# Mutating a minibinder against PTS glucose transporter subunit IIA

The target was PTS glucose transporter subunit IIA from Lactobacillaceae.

Target sequence: MNLFSRKKKELVLNAIADGTILPLEQVADAVFSTKMMGDGYAINPTDGQVYAPVAGTISSIFPTKHALGITTDGGIELLLHLGLDTVELAGAPFTIHVEEGETVTVDQLLVDIDLPALTVANKASTCMVIITNMDQVKKLSTPVVADVTHGTTVQTVTL

Starting binder sequence: QLKLIKKILKYFKKFKFKSNIQPAIAFTFFYETKLKKLLKDKEITEEELFKEAEKLLEEVSKR

Modelled complex:
């Protein structure tokens, strides 16, 4: 068996947090729910620890810490968006544990979100994992609405 | 409104950043801090929206 065959290559997207998985279509912001930014899944976290959904390189961390980019060795680009409308909090609810350029393993702790702070600020804690270069993806499985622990398989990406 | 947002997103994807900022992340920053509010202004023009987008992209790209 050729383990490097592109015809059989799959990428697994793990749950980034403990919480409830939902389809992107149910996110309360049309830019995300219409998949304008790409396709993937959303999660309503029950705990503030956010973990890597894949192994890869941290390609970008924005100064407001509301979003991170991860690029896999195969060139799949992921946007991890933390909460909705959290940019105005200027990074206050987020503690980043990684740096741009760092190689991470799947399920590695990336961010702690102060969920009580989001509640006090009246911000939704919904996070999203979005593939921004869907033209590199042959098929993306449909996420099932379920309560999960971090590291649970959420979607399989066929390349 | 979604068509205009999509046009601005395409503009972000073509922008030449001087740093390692990903266009998608820069767009979410613009969307959440500026664009949502600007779209509520009934008198704002598409040209004015793109000028605001360009202004923000230049500031972000200096980081």
């Amino acid at each position: 068996m050729n383990l490097f065959s592109r015809k059989k290559k799959e990428l697994v997207l793990n749950a980034i947090a403990d919480g409830t998985i939902l389809p992107l279509e149910q996110v309360a912001d049309a830019v995300f729910s219409t998949k304008m930014m790409g396709d993937g899944y959303a999660i309503n976290p029950t705990d503030g620890q956010v973990y890597a959904p894949v192994a890869g390189t941290i390609s970008s961390i924005f100064p407001t810490k509301h979003a991170l980019g991860i690029t896999t060795d195969g060139g799949i680009e992921l946007l991890l968006h933390l909460g909705l409308d959290t940019v105005e909090l200027a990074g206050a609810p987020f503690t980043i544990h990684v740096e741009e350029g760092e190689t991470v393993t799947v399920d590695q702790l990336l961010v702690d979100i102060d969920l009580p702070a989001l509640t006090v600020a009246n911000k939704a804690s919904t996070c999203m994992v979005i593939i921004t270069n869907m033209d590199q993806v042959k098929k993306l499985s449909t996420p099932v609405v379920a309560d999960v622990t971090h590291g649970t398989t959420v979607q399989t990406v066929t390349l | 409104q979604l068509k205009l947002i999509k046009k601005i997103l395409k503009y972000f994807k073509k922008f030449k950043f001087k740093s390692n900022i990903q266009p998608a992340i820069a767009f979410t920053f613009f969307y959440e801090t500026k664009l949502k509010k600007l779209l509520k202004d009934k008198e704002i023009t598409e040209e004015e929206l793109f000028k605001e987008a360009e202004k923000l992209l230049e500031e972000v790209s200096k980081r």

Every structure and binding outcome described here was computed, not measured.

## Step 1: Q22E

The binder's loop residue Q22, which hydrogen-bonded to target S59 and lay against S60, became glutamate. Predicted affinity was essentially unchanged, and the starting design remained the current lead. E22 kept both contacts, suggesting that this hydroxyl-bearing patch accepted a carboxylate as readily as an amide.

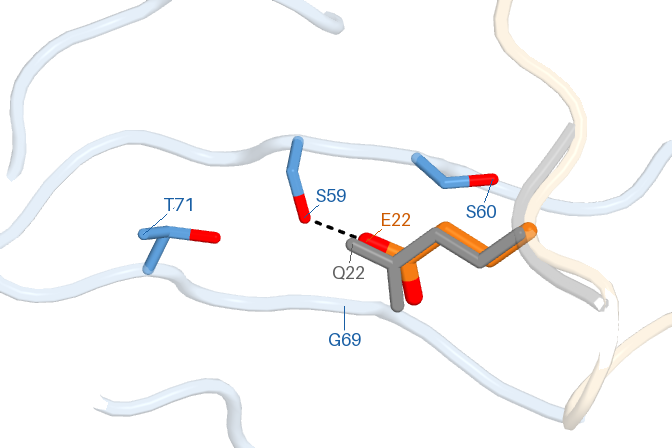
Q22E, with the old side chain in gray, the new one in orange, and target S59, S60, G69 and T71 in blue. In every panel, a dashed line is a polar contact in that particular model; some don't hold up in repeat predictions, and the text doesn't count them.

## Step 2: I21V

In the same loop, I21 rested on target F62 and was shortened to valine. The modelled interface neither improved nor deteriorated, and the mutation was dropped. V21 only grazed target S60 and F62, so the isoleucine's packing probably contributed little.

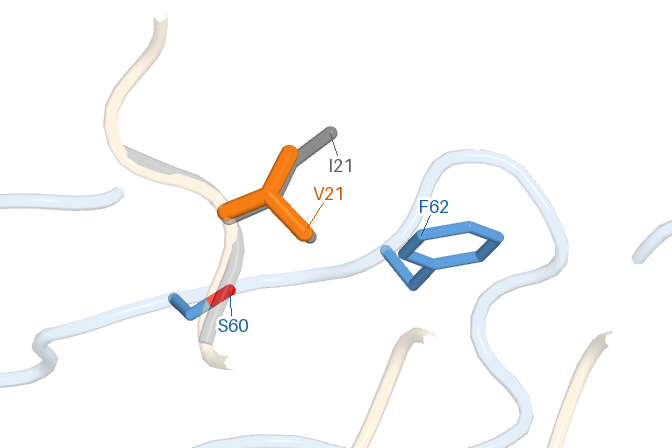
I21V beside target S60 and F62.

## Step 3: R63P

Proline replaced the binder's last residue, R63, which touched target P63. Predicted affinity stayed level, leaving the current lead in place. The new proline found no lasting partner, and binder V60 left target F62. Neither contact appeared essential.

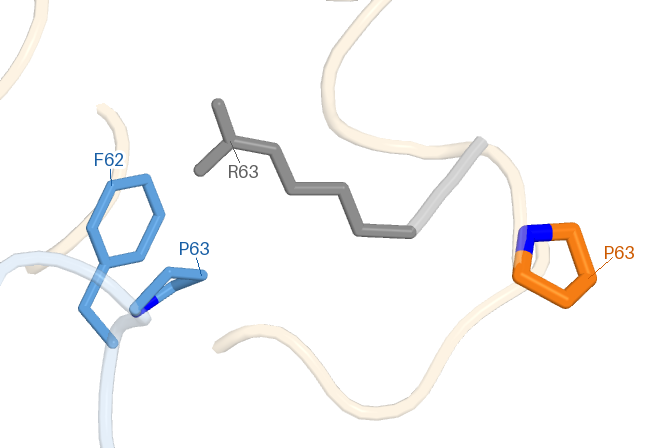
Binder mutation R63P near target F62 and P63.

## Step 4: Y31F

Y31, in the binder's second helix, hydrogen-bonded to target D29 and packed against D29 and V31. Mutation to phenylalanine removed its hydroxyl. Predicted affinity was lower, so tyrosine stayed. F31 still met target V31 but lost D29 entirely, while binder I5 lost target V31 and binder Q22 its bond to target S59. The hydroxyl probably secured this side of the helix by donating a hydrogen bond to the aspartate.

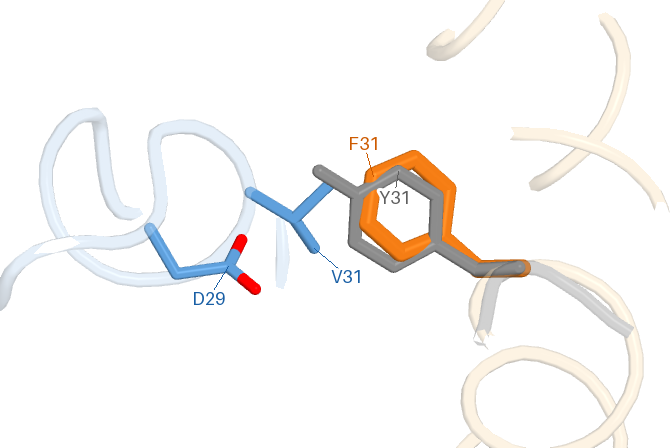
Y31F with target D29 and V31.

## Step 5: F29L and K36I

Two second-helix residues changed. F29, which contacted target F62, T64 and V87, became leucine, and K36, salt-bridged to target D29 and D85, became isoleucine. The modelled interface held about steady, and neither mutation was kept.

L29 touched only target F62, and I36 made no stable contact. Binder Q22 meanwhile gained target T71 and E77. Such gains may have offset the losses, or the salt bridges may have been worth little, as is common near solvent.

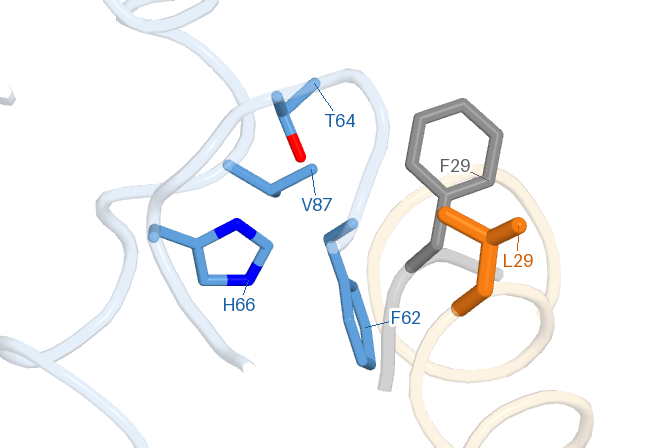
F29L among target F62, T64, H66 and V87.

## Step 6: N20Y and F27Y

Tyrosine replaced both loop residue N20, which brushed target S59, S60 and E100, and second-helix F27, which leaned on target M37. The modelled interface deteriorated, and the pair was discarded.

Y20 scarcely reached target S59, and Y27 still met M37. Binder T28 lost target H66 and H81, although binder E32 gained a hydrogen bond to H66. A hydroxyl beside the nonpolar methionine might have been costly, but neither mutation could be singled out.

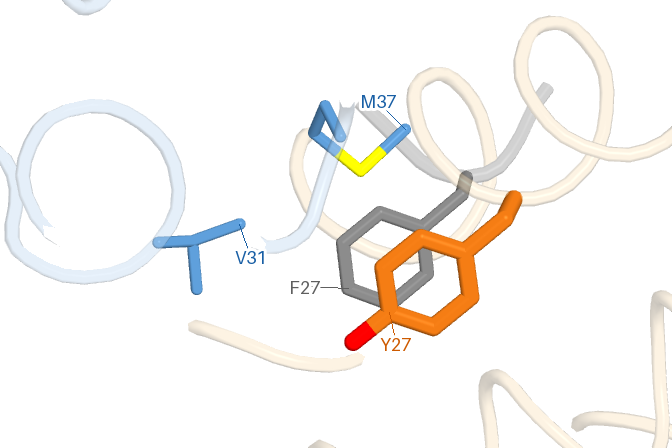
F27Y next to target V31 and M37.

## Step 7: I25M

I25, in the second helix, sat against target F62, A67, L68 and L79 and was changed to methionine. Predicted affinity was higher, and this design became the current lead.

M25 lay on target F62, G69 and L79. Its flexible, unbranched chain plausibly fitted the space over the glycine, which has no side chain. Other contacts shifted too: binder Q22 gained a hydrogen bond to target T71 and packing on E77, while binder T28 lost target F32, H66 and H81.

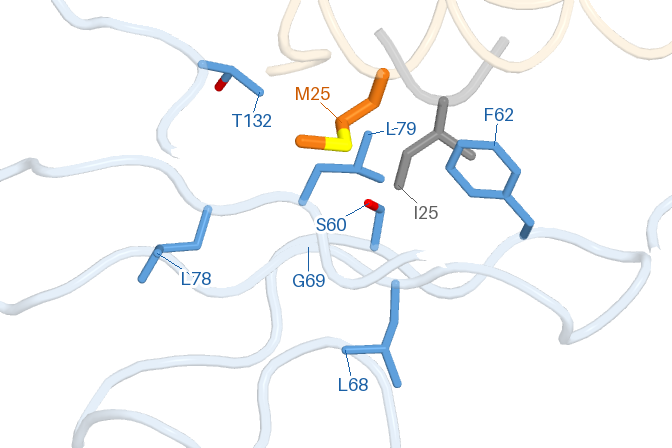
I25M with target S60, F62, L68, G69, L78, L79 and T132.

## Step 8: T28F

T28, one helical turn along, now touched only target F62. It was enlarged to phenylalanine. The result was lower predicted affinity, so threonine remained. F28 reached target F32, M37, F62, L79 and H81, and these broader contacts did not explain the decline. One possibility was that the ring crowded a site with room only for something smaller.

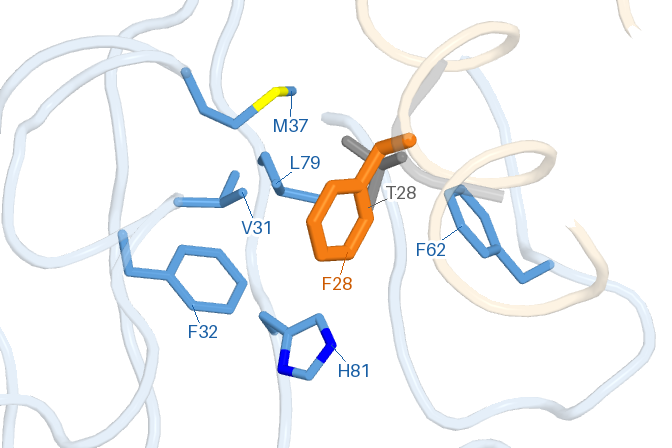
T28F amid target V31, F32, M37, F62, L79 and H81.

## Step 9: T28V and F29W

Binder T28, against target F62, became valine, while binder F29, then against target F62 and P63, became tryptophan. The modelled interface improved, and both mutations joined I25M in the current lead.

V28 contacted target F32, M37 and F62, and W29 covered target F62, P63 and T64. Valine exchanged a hydroxyl for a methyl at nearly the same size, which probably suited its nonpolar neighbours, and the indole offered the target loop a wider face. Their separate contributions were unresolved.

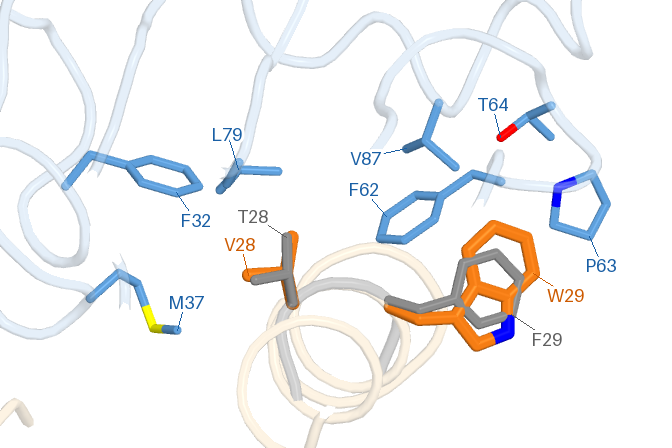
T28V and F29W with target F32, M37, F62, P63, T64, L79 and V87.

## Step 10: M25H and V28F

Histidine replaced binder M25, which lay on target F62, L68, G69 and L79, and phenylalanine replaced binder V28, which met target F32, M37 and F62. Predicted affinity came out lower, and both were rejected.

H25 hydrogen-bonded to target S60 but retained only F62 of the former packing partners. F28 added target L79. Lost nonpolar contact at position 25 or excess bulk at 28, as suspected in step 8, could have been responsible.

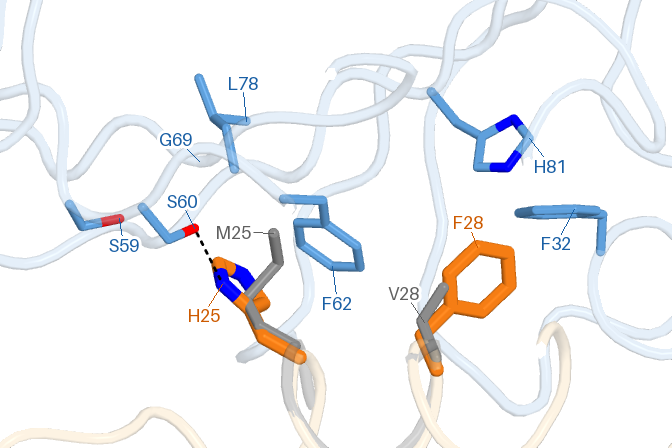
M25H and V28F with target F32, S59, S60, F62, G69, L78 and H81.

## Step 11: I21L and P23R

Neither loop residue I21 nor P23, early in the second helix, had a steady target contact in the current lead. They became leucine and arginine, respectively. Predicted affinity was comparable, and the pair was not adopted.

L21 packed against target G69, E77 and L79, with backbone hydrogen bonds to E77 and T132, while R23 stayed unengaged. Binder Q22 lost target T71 and E77, so the loop seemingly traded one attachment for another of similar value.

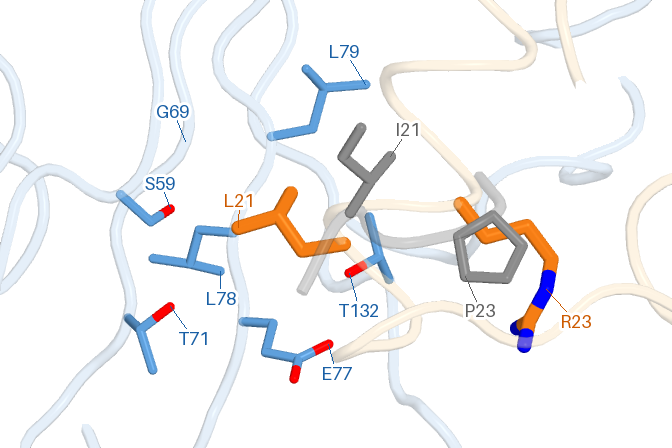
I21L and P23R, with the old binder laid onto the new pose, near target S59, G69, T71, E77, L78, L79 and T132.

## Step 12: W29G and F50E

Binder W29, spread over target F62, P63 and T64, became glycine, and third-helix F50, which had no regular target contact, became glutamate. The modelled interface deteriorated sharply, and the current lead stood.

G29 hardly reached target F62, and binder M25 lost target L68 and G69. Removing the indole probably cost packing, but glycine could also have loosened the helix, and a charge at position 50 could have disturbed the binder's fold.

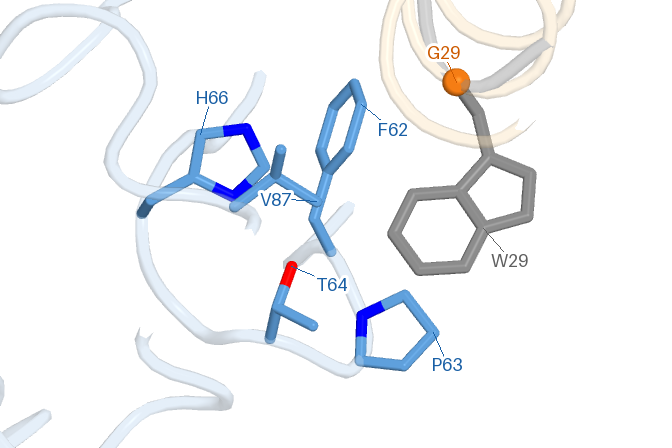
W29G facing target F62, P63, T64, H66 and V87.

## Step 13: K6R

K6, in the binder's first helix, lay against target M36 and became arginine. Predicted affinity barely moved, and lysine was retained. R6 made the same contact, presumably because both residues offered the methionine an aliphatic stem.

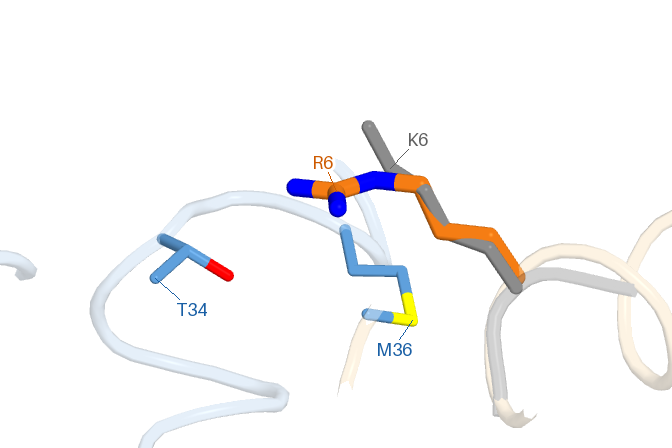
K6R alongside target T34 and M36.

## Step 14: K6F and M25Y

Binder K6, on target M36, became phenylalanine, and binder M25, on target F62, L68, G69 and L79, became tyrosine. The modelled interface was about as favorable as before, and neither was carried forward.

F6 kept target M36, while Y25 packed on target S60 and F62. Aromatic packing at either position may have compensated for the contacts lost with methionine.

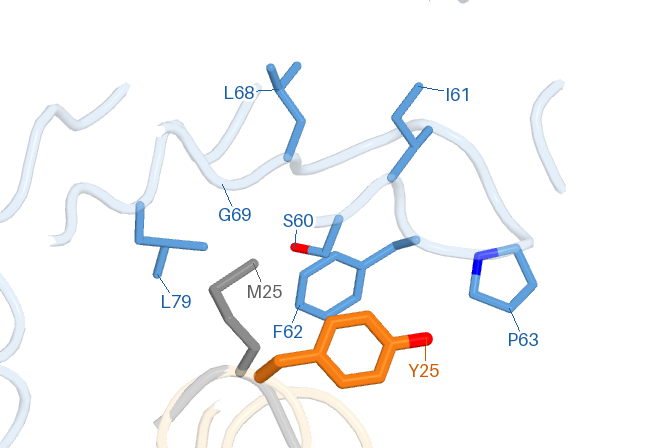
M25Y with target S60, I61, F62, P63, L68, G69 and L79.

## Step 15: I5W and V28M

First-helix I5, touching target V31 and M36, became tryptophan, and binder V28, touching target F32, M37 and F62, became methionine. Predicted affinity was far lower, and both were discarded.

W5 kept only target M36, while M28 added target H81. Binder L2, L9 and Y31 lost their packing on target M36, M37 and D29, respectively. Either larger side chain, or both, may have wedged the helices away from this patch.

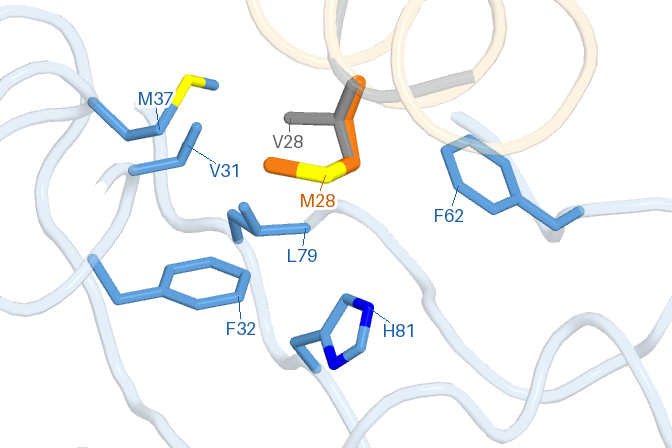
V28M among target V31, F32, M37, F62, L79 and H81.

## Step 16: N20K

The binder's loop residue N20, without a consistent target partner, became lysine. No appreciable change in predicted affinity followed, and the current lead was kept. K20 also stayed clear of the target, probably too distant for its charge to matter.

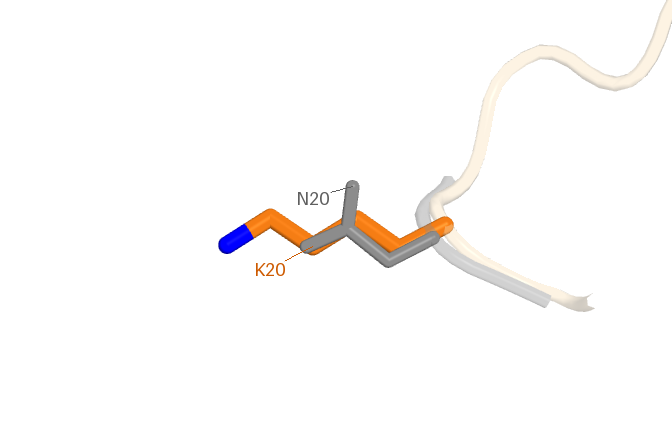
N20K, with no target residue close enough to be drawn.

## The final design and what the predictions favored

The best design came from step 9 and carried I25M, T28V and F29W. Its predicted affinity was far higher than that of the starting binder, and its interface was modelled with confidence.

Final sequence: QLKLIKKILKYFKKFKFKSNIQPAMAFVWFYETKLKKLLKDKEITEEELFKEAEKLLEEVSKR

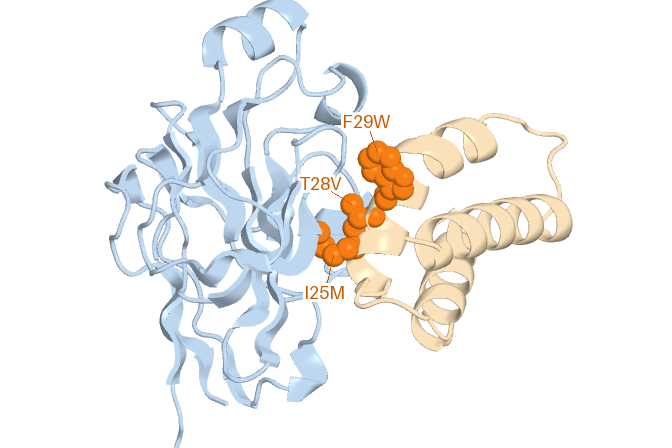
The final complex, with the target pale blue, the binder pale orange and the side chains that differ from the start as orange spheres.

The predictions favored a second helix presenting fitted nonpolar side chains around target F62. That meant flexible methionine at binder position 25, over target G69 and L79, and the pairing of compact valine at 28, facing target F32 and M37, with tryptophan at 29, across target P63 and T64. At position 31 they preferred tyrosine, able to hydrogen-bond to target D29.

Around this core, binder L2, I5, K6 and L9 covered target M36. Binder E32 hydrogen-bonded to target H66 and H81, and binder K36 paired with target D29 and D85, although those salt bridges appeared dispensable. Binder positions 6, 21, 22 and 63 tolerated the substitutions tried.

The predictions disfavored removing the Y31 hydroxyl and placing phenylalanine at 28. Histidine at 25, methionine at 28, glycine at 29, tryptophan at 5, glutamate at 50 and tyrosine at 20 or 27 were also suspect, though each was tried only in a pair.